An acidic protein surface poses a chemical dilemma for a binder. Carboxylates are well solvated, so covering one is costly unless polar partners replace its water, yet the nonpolar side chains beside them reward close approach. The site studied here, on the putative bacterial copper metallochaperone CopZ, was such a mixture: a largely helical face with aspartates set among alanines, leucines and phenylalanines.

Target sequence: MIFEVANIECQNCANTIKNALCDDFGDISIDFSFNPRRLSVELKDDEIEAFKDALSDLGFEVLGQIKP

Starting nanobody (VHH): QVQLVESGGALVQPGGSLRLSCAASGFTFGPIAMRWYRQAPGKEREWVAAIYIRRSFTTYEDSVKGRFTISRDDARNTVYLQMNSLKPEDTAVYYCAALERFFDSSRGYRYVYLHWGQGTQVTVSS

Backbone model:
């Protein structure tokens, strides 16, 4: 899945997200070539809202989802 | 100073049950997630389970799904791991961990810190 995410301004932000969440949700990648930045992660349907809440708690807000 | 104190580790027979507790105190901002890790003799520490505070979302490593349940008591700031159908391969030191988010005003950015407990020994043997 691909999300558009606010406030991912630099590599430290991306590292914060990965270090906080990868154990629990799996591999996360962030593409800085877009603004807003795009975050890729493979989630089950019941993980989606929990993942968005976790990002919000870290200070990063999901703005939308990019459909395939 | 954050303190995480695990308890409840014991020697149990295969097929038995055990409940671990982790009492937590001293957070600045409070945890966003609480986790259990374990380390078997001669192995690296591995993630077992997590609970995310805001939604009470739980997630588990595949080998413990359906046998272990992570839960939290908000009133006591305590996290539990209920372990059922225990197997010899579950033998390990179990560590509680807490993920706390900080804002570093001197560096101008956010960071996370994973606080660790000292561990409690679980042994599954006949």
């Amino acid at each position: 899945m691909i999300f558009e995410v606010a406030n991912i301004e630099c590599q430290n932000c991306a590292n914060t997200i990965k270090n906080a969440l990868c154990d629990d949700f799996g591999d996360i990648s962030i593409d800085f070539s877009f603004n807003p930045r795009r975050l890729s992660v493979e989630l089950k349907d019941d993980e989606i809202e929990a993942f968005k809440d976790a990002l919000s708690d870290l200070g990063f807000e999901v703005l939308g989802q990019i459909k395939p | 100073q954050v303190q995480l104190v695990e308890s409840g580790g014991a020697l149990v027979q295969p097929g038995g049950s055990l409940r671990l507790s982790c009492a937590a105190s001293g957070f600045t901002f409070g945890p966003i997630a609480m986790r259990w890790y374990r380390q078997a003799p001669g192995k690296e520490r591995e993630w077992v389970a997590a609970i995310y505070i805001r939604r009470s979302f739980t997630t588990y490593e595949d080998s413990v799904k359906g046998r272990f349940t992570i839960s939290r008591d908000d009133a006591r700031n305590t996290v539990y791991l209920q372990m059922n159908s225990l197997k010899p391969e579950d033998t390990a030191v179990y560590y509680c961990a807490a993920l706390e988010r900080f804002f570093d005003s001197s560096r101008g950015y956010r960071y996370v810190y994973l606080h660790w407990g000292q561990g409690t020994q679980v042994t599954v043997s006949s």

Residues are numbered sequentially along each chain, not by an antibody convention. Binding was never measured, and every structure and outcome below was predicted by computation. Each round tested a mutation on the working design, the best variant up to that point.

## Round 1: R55N

R55N, in CDR2, gave a better predicted binder and was carried forward. The binder's Arg55 had lain against target Glu49, Ala50 and Asp53, forming a salt bridge with Asp53. Asn55 simply hydrogen-bonded to Asp53, while its neighbour Arg54 gained packing against target Asp57. A compact, neutral donor may have suited this spot better than a second long, flexible cation.

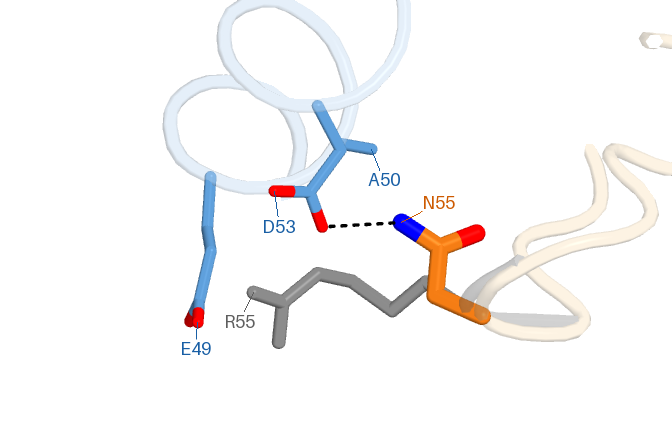
R55N is shown with the old side chain in gray, the new one in orange, and target Glu49, Ala50 and Asp53 in blue. In every panel, a dashed line is a polar contact in that particular model; the discussion ignores those that don't recur across predictions.

## Round 2: Y52I

With Y52I in CDR2, the nanobody became a far poorer predicted binder. Its Tyr52 had nestled among target Leu21, Asp24, Phe25 and Ala54 and hydrogen-bonded to Asp24. Isoleucine is hydrophobic but lacks the ring and hydroxyl, and the variant could not be placed reliably on the target.

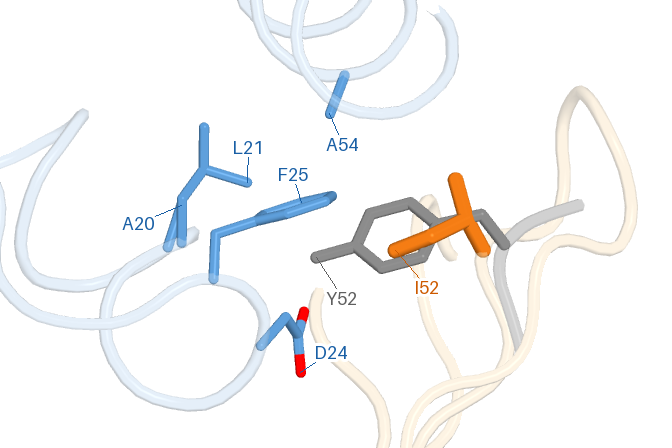
Y52I is shown beside target Leu21, Asp24, Phe25 and Ala54.

## Round 3: R35Q

The CDR1 mutation R35Q produced a much poorer predicted binder. The nanobody's Arg35 had paired with target Asp24 and donated a hydrogen bond to the backbone of target Ala20. No dependable binding mode emerged with glutamine, which is shorter and neutral and presumably could not stand in for the guanidinium group.

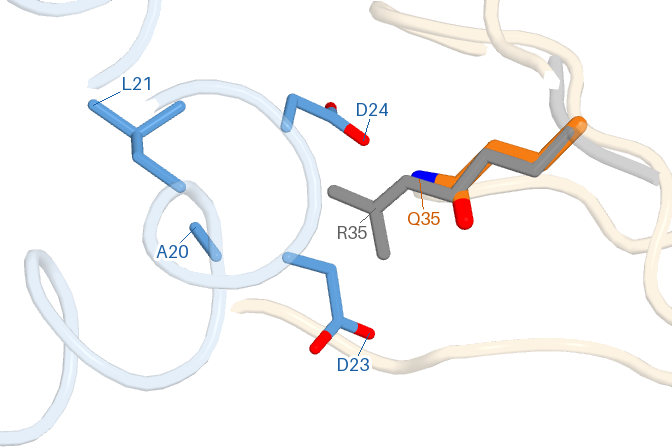
The R35Q variant is laid onto the earlier design's pose, near target Ala20 and Asp24.

## Round 4: R54K

R54K, in CDR2, left the design an equivalent predicted binder, or nearly so, and arginine was retained. Arg54 had packed against and formed salt bridges with target Asp53 and Asp57, whereas Lys54 held no persistent contact. Those ion pairs may have contributed little, as often happens near solvent, or a nearby positive charge may have sufficed.

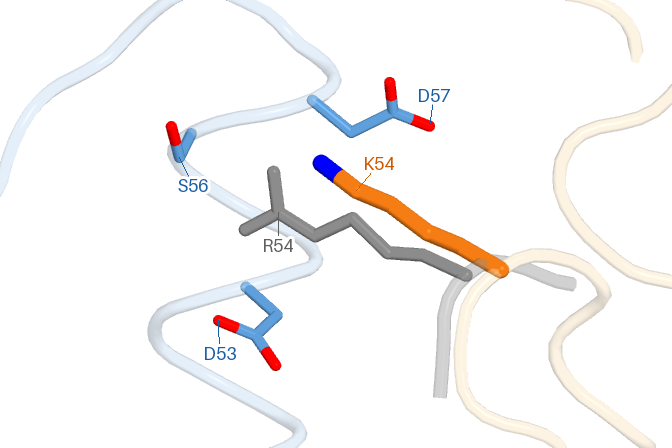
R54K is drawn with target Asp53, Ser56 and Asp57.

## Round 5: R101V

R101V, in CDR3, made a better predicted binder, and the working design became R55N+R101V. Arg101 had hydrogen-bonded to the backbone of target Asp57 and rested against Leu58; valine kept only the Leu58 contact. Binder Ile32 also lost its packing with Leu58, and binder Arg54 its packing with Asp57. A small aliphatic group may be cheaper to immobilize beside a leucine, but the contacts alone did not explain the gain.

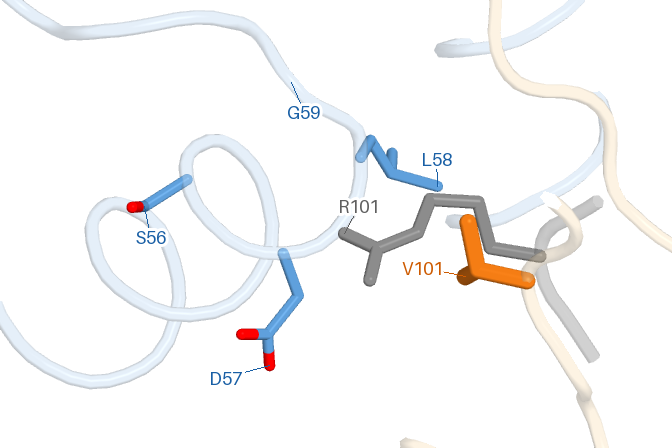
R101V appears alongside target Asp57, Leu58 and Gly59.

## Round 6: Y52D

The Y52D variant was a far poorer predicted binder, with no trustworthy placement on the target. Aspartate removed the CDR2 ring that had met target Leu21, Phe25 and Ala54. It probably also brought a negative charge close to target Asp24, where tyrosine had offered a hydrogen bond.

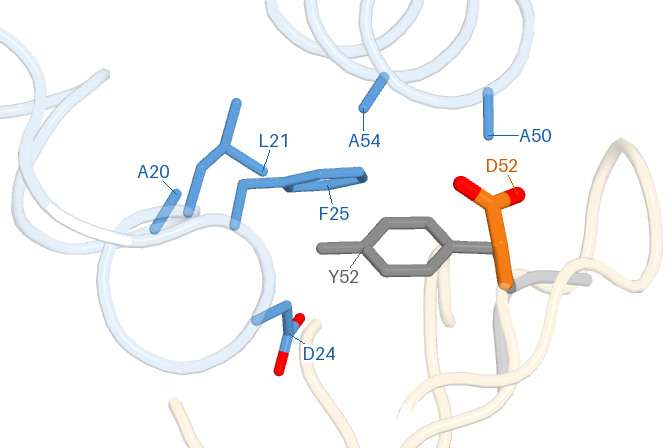
The Y52D variant is superimposed on the earlier design's pose, with target Leu21, Asp24, Phe25 and Ala54.

## Round 7: Y52R

Y52R yielded a much poorer predicted binder. Arginine might in principle have paired with target Asp24, but no convincing complex was obtained. Complementary charge apparently could not replace the fit of a rigid aromatic ring against target Leu21 and Phe25.

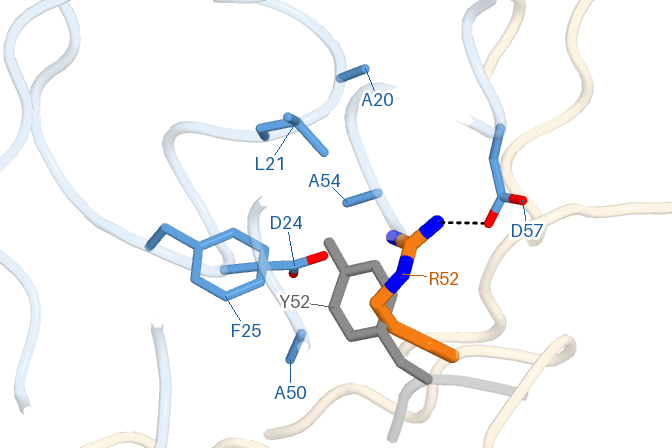
Y52R is seen among target Leu21, Asp24, Phe25, Ala54 and Asp57.

## Round 8: V112G

After V112G in CDR3, the design was a poorer predicted binder, so valine stayed. Val112 had sat against target Ala20, while glycine only grazed target Thr16 and Leu58. Deleting the side chain probably uncovered a small nonpolar patch and may also have loosened the loop.

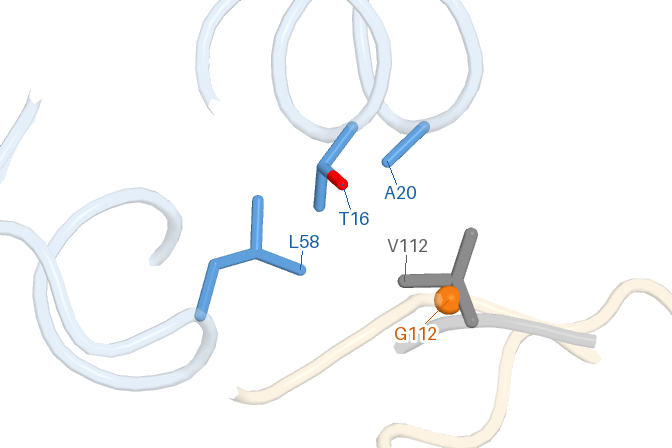
V112G is shown with target Thr16, Ala20 and Leu58.

## Round 9: R35E

Reversing a CDR1 charge with R35E gave a far poorer predicted binder. Arg35 had packed and ion-paired with target Asp24 while bonding to the Ala20 backbone. The glutamate variant had no well-defined orientation, plausibly because its carboxylate would repel Asp24 and could not donate to a backbone carbonyl.

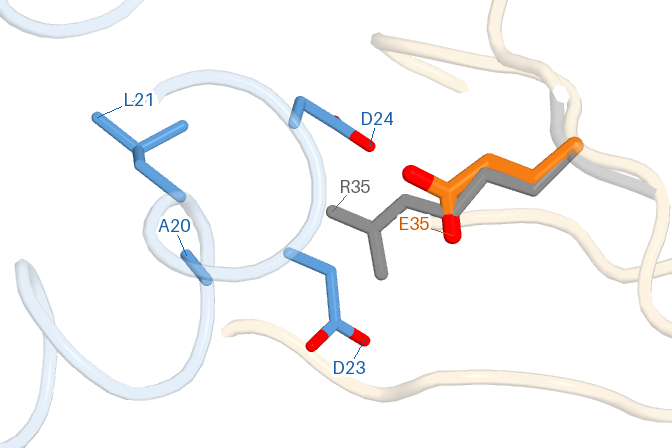
The R35E variant is overlaid on the earlier design's pose, beside target Ala20, Asp23 and Asp24.

## Round 10: L99I

L99I, an exchange of isomers in CDR3, resulted in a poorer predicted binder and was set aside. Leu99 had packed against target Ala20, but Ile99 merely brushed Ala20 and Asp24. Branching nearer the backbone probably spoiled the fit, and a new salt bridge from binder Arg35 to target Asp23 did not compensate.

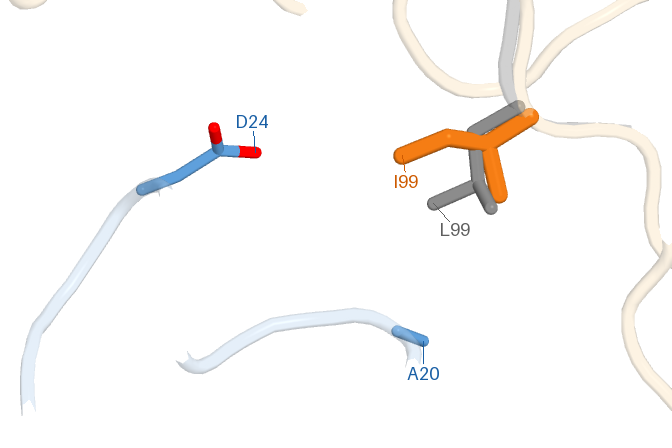
L99I is drawn next to target Ala20 and Asp24.

## Round 11: A33E

A33E turned the working design into a much poorer predicted binder. Ala33, in CDR1, had made only glancing contact with target Asp24, yet with glutamate there the complex could no longer be modelled with confidence. Added bulk, repulsion from Asp24, or both may have been responsible.

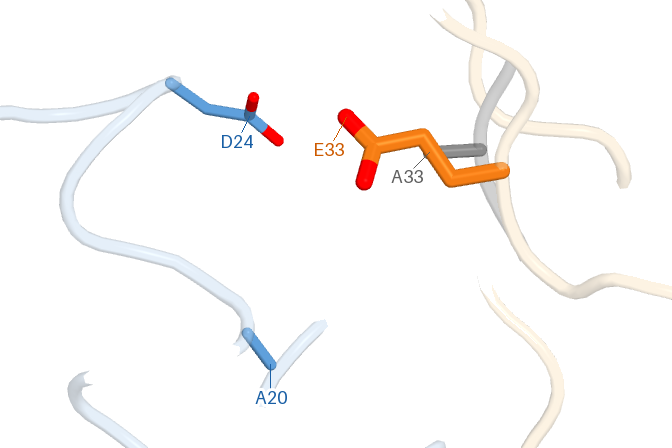
A33E appears with target Ala20 and Asp24.

## Round 12: R35V

The nanobody carrying R35V was a far poorer predicted binder and found no reliable position on the target. A short hydrocarbon could supply neither the salt bridge to target Asp24 nor the hydrogen bond to Ala20. As with glutamine and glutamate, the loss of a long cationic donor seemed the likely cause.

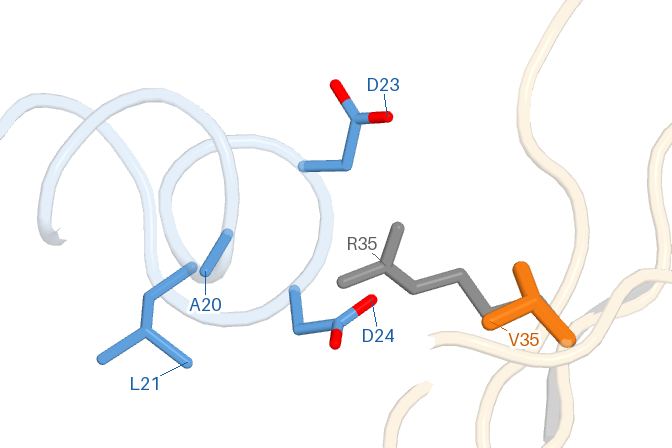
The R35V variant is placed on the earlier design's pose, near target Ala20 and Asp24.

## Round 13: Y52T

Y52T led to a much poorer predicted binder whose docking was uncertain. Threonine has a hydroxyl, but probably held it too near the backbone to reach target Asp24, and it offered no ring to target Leu21, Phe25 and Ala54.

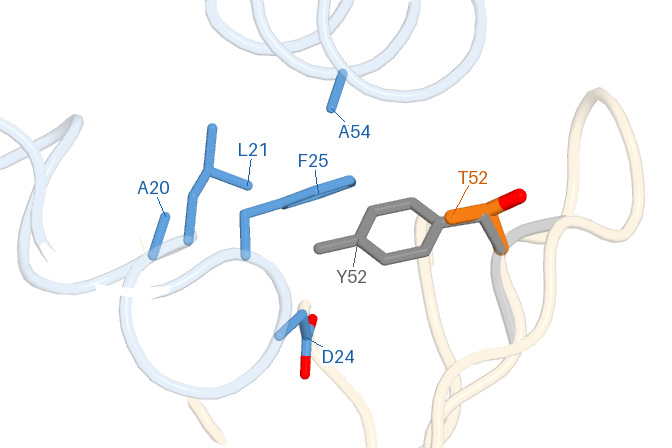
The Y52T variant is laid over the earlier design's pose, with target Leu21, Asp24, Phe25 and Ala54.

## Round 14: R110P

With R110P in CDR3, the nanobody was a better predicted binder and became the working design. Arg110 had hydrogen-bonded to the backbone of target Asp57 and lain along Leu58 and Gly59. Pro110 instead met target Phe60, and its backbone hydrogen-bonded to target Thr16. Binder Ile32 and Phe103 gained packing against target Leu58, as did binder Tyr109 against target Asn12. Proline restricts the backbone and may have favored a loop shape that fitted the surface more broadly.

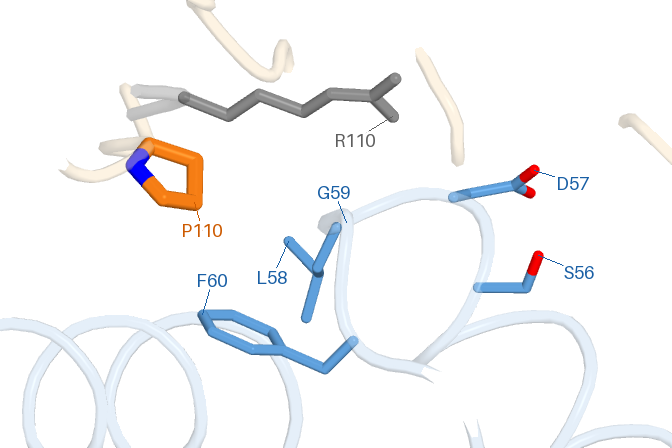
R110P is shown beside target Asp57, Leu58, Gly59 and Phe60.

## Round 15: Y52T

Repeated on the new working design, Y52T again gave a far poorer predicted binder. This time the complex could be interpreted: Thr52 made no lasting target contact, and binder Arg35 and Thr59 lost their packing against target Asp24. Binder Arg35 gained a salt bridge to target Asp23, and binder Phe57 a contact with target Asp46, without offsetting the loss. Tyrosine thus seemed to help seat its neighbours around Asp24.

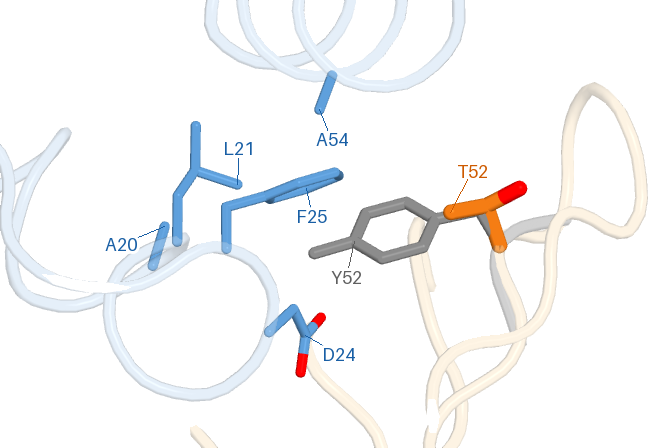
Y52T is seen with target Leu21, Asp24, Phe25 and Ala54.

## Round 16: R35Q

R35Q, in the same background, made a much poorer predicted binder. Gln35 hydrogen-bonded to target Asp24, but arginine's salt bridge and packing there were gone, as was its bond to the Ala20 backbone. A neutral hydrogen bond appeared insufficient at this position.

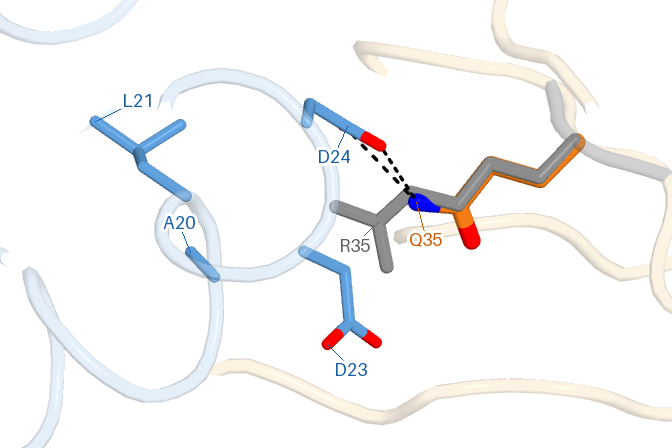
R35Q is drawn with target Ala20, Leu21, Asp23 and Asp24.

## The resulting design

The best variant overall was R55N+R101V+R110P, a far better predicted binder than the start, with a confidently modelled interface.

Final sequence: QVQLVESGGALVQPGGSLRLSCAASGFTFGPIAMRWYRQAPGKEREWVAAIYIRNSFTTYEDSVKGRFTISRDDARNTVYLQMNSLKPEDTAVYYCAALEVFFDSSRGYPYVYLHWGQGTQVTVSS

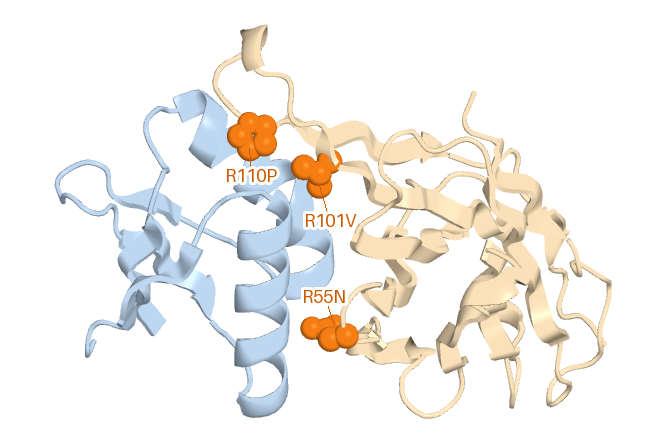
The whole final complex is shown with the target in pale blue, the binder in pale orange, and the side chains changed by R55N+R101V+R110P as orange spheres.

Above all, the predictions favored a close fit around target Asp24. The binder needed arginine at position 35, joining that carboxylate to the Ala20 backbone, and tyrosine at 52, combining a hydrogen bond with aromatic packing. Binder Trp47, Ala50 and Thr59 also surrounded Asp24, although they were never varied.

Around this centre, the predictions favored binder Leu99 and Val112 over target Ala20, a compact aliphatic residue at 101 beside target Leu58, proline at 110 against target Phe60, and asparagine at 55 facing target Asp53. They disfavored replacing Arg35 or Tyr52, placing acids at binder positions 33, 35 or 52, and trimming or reshaping the side chains covering Ala20. Even on this acidic face, positive charge was favored selectively: arginine mattered greatly at 35, was interchangeable with lysine at 54, and was bettered by neutral residues at 55, 101 and 110.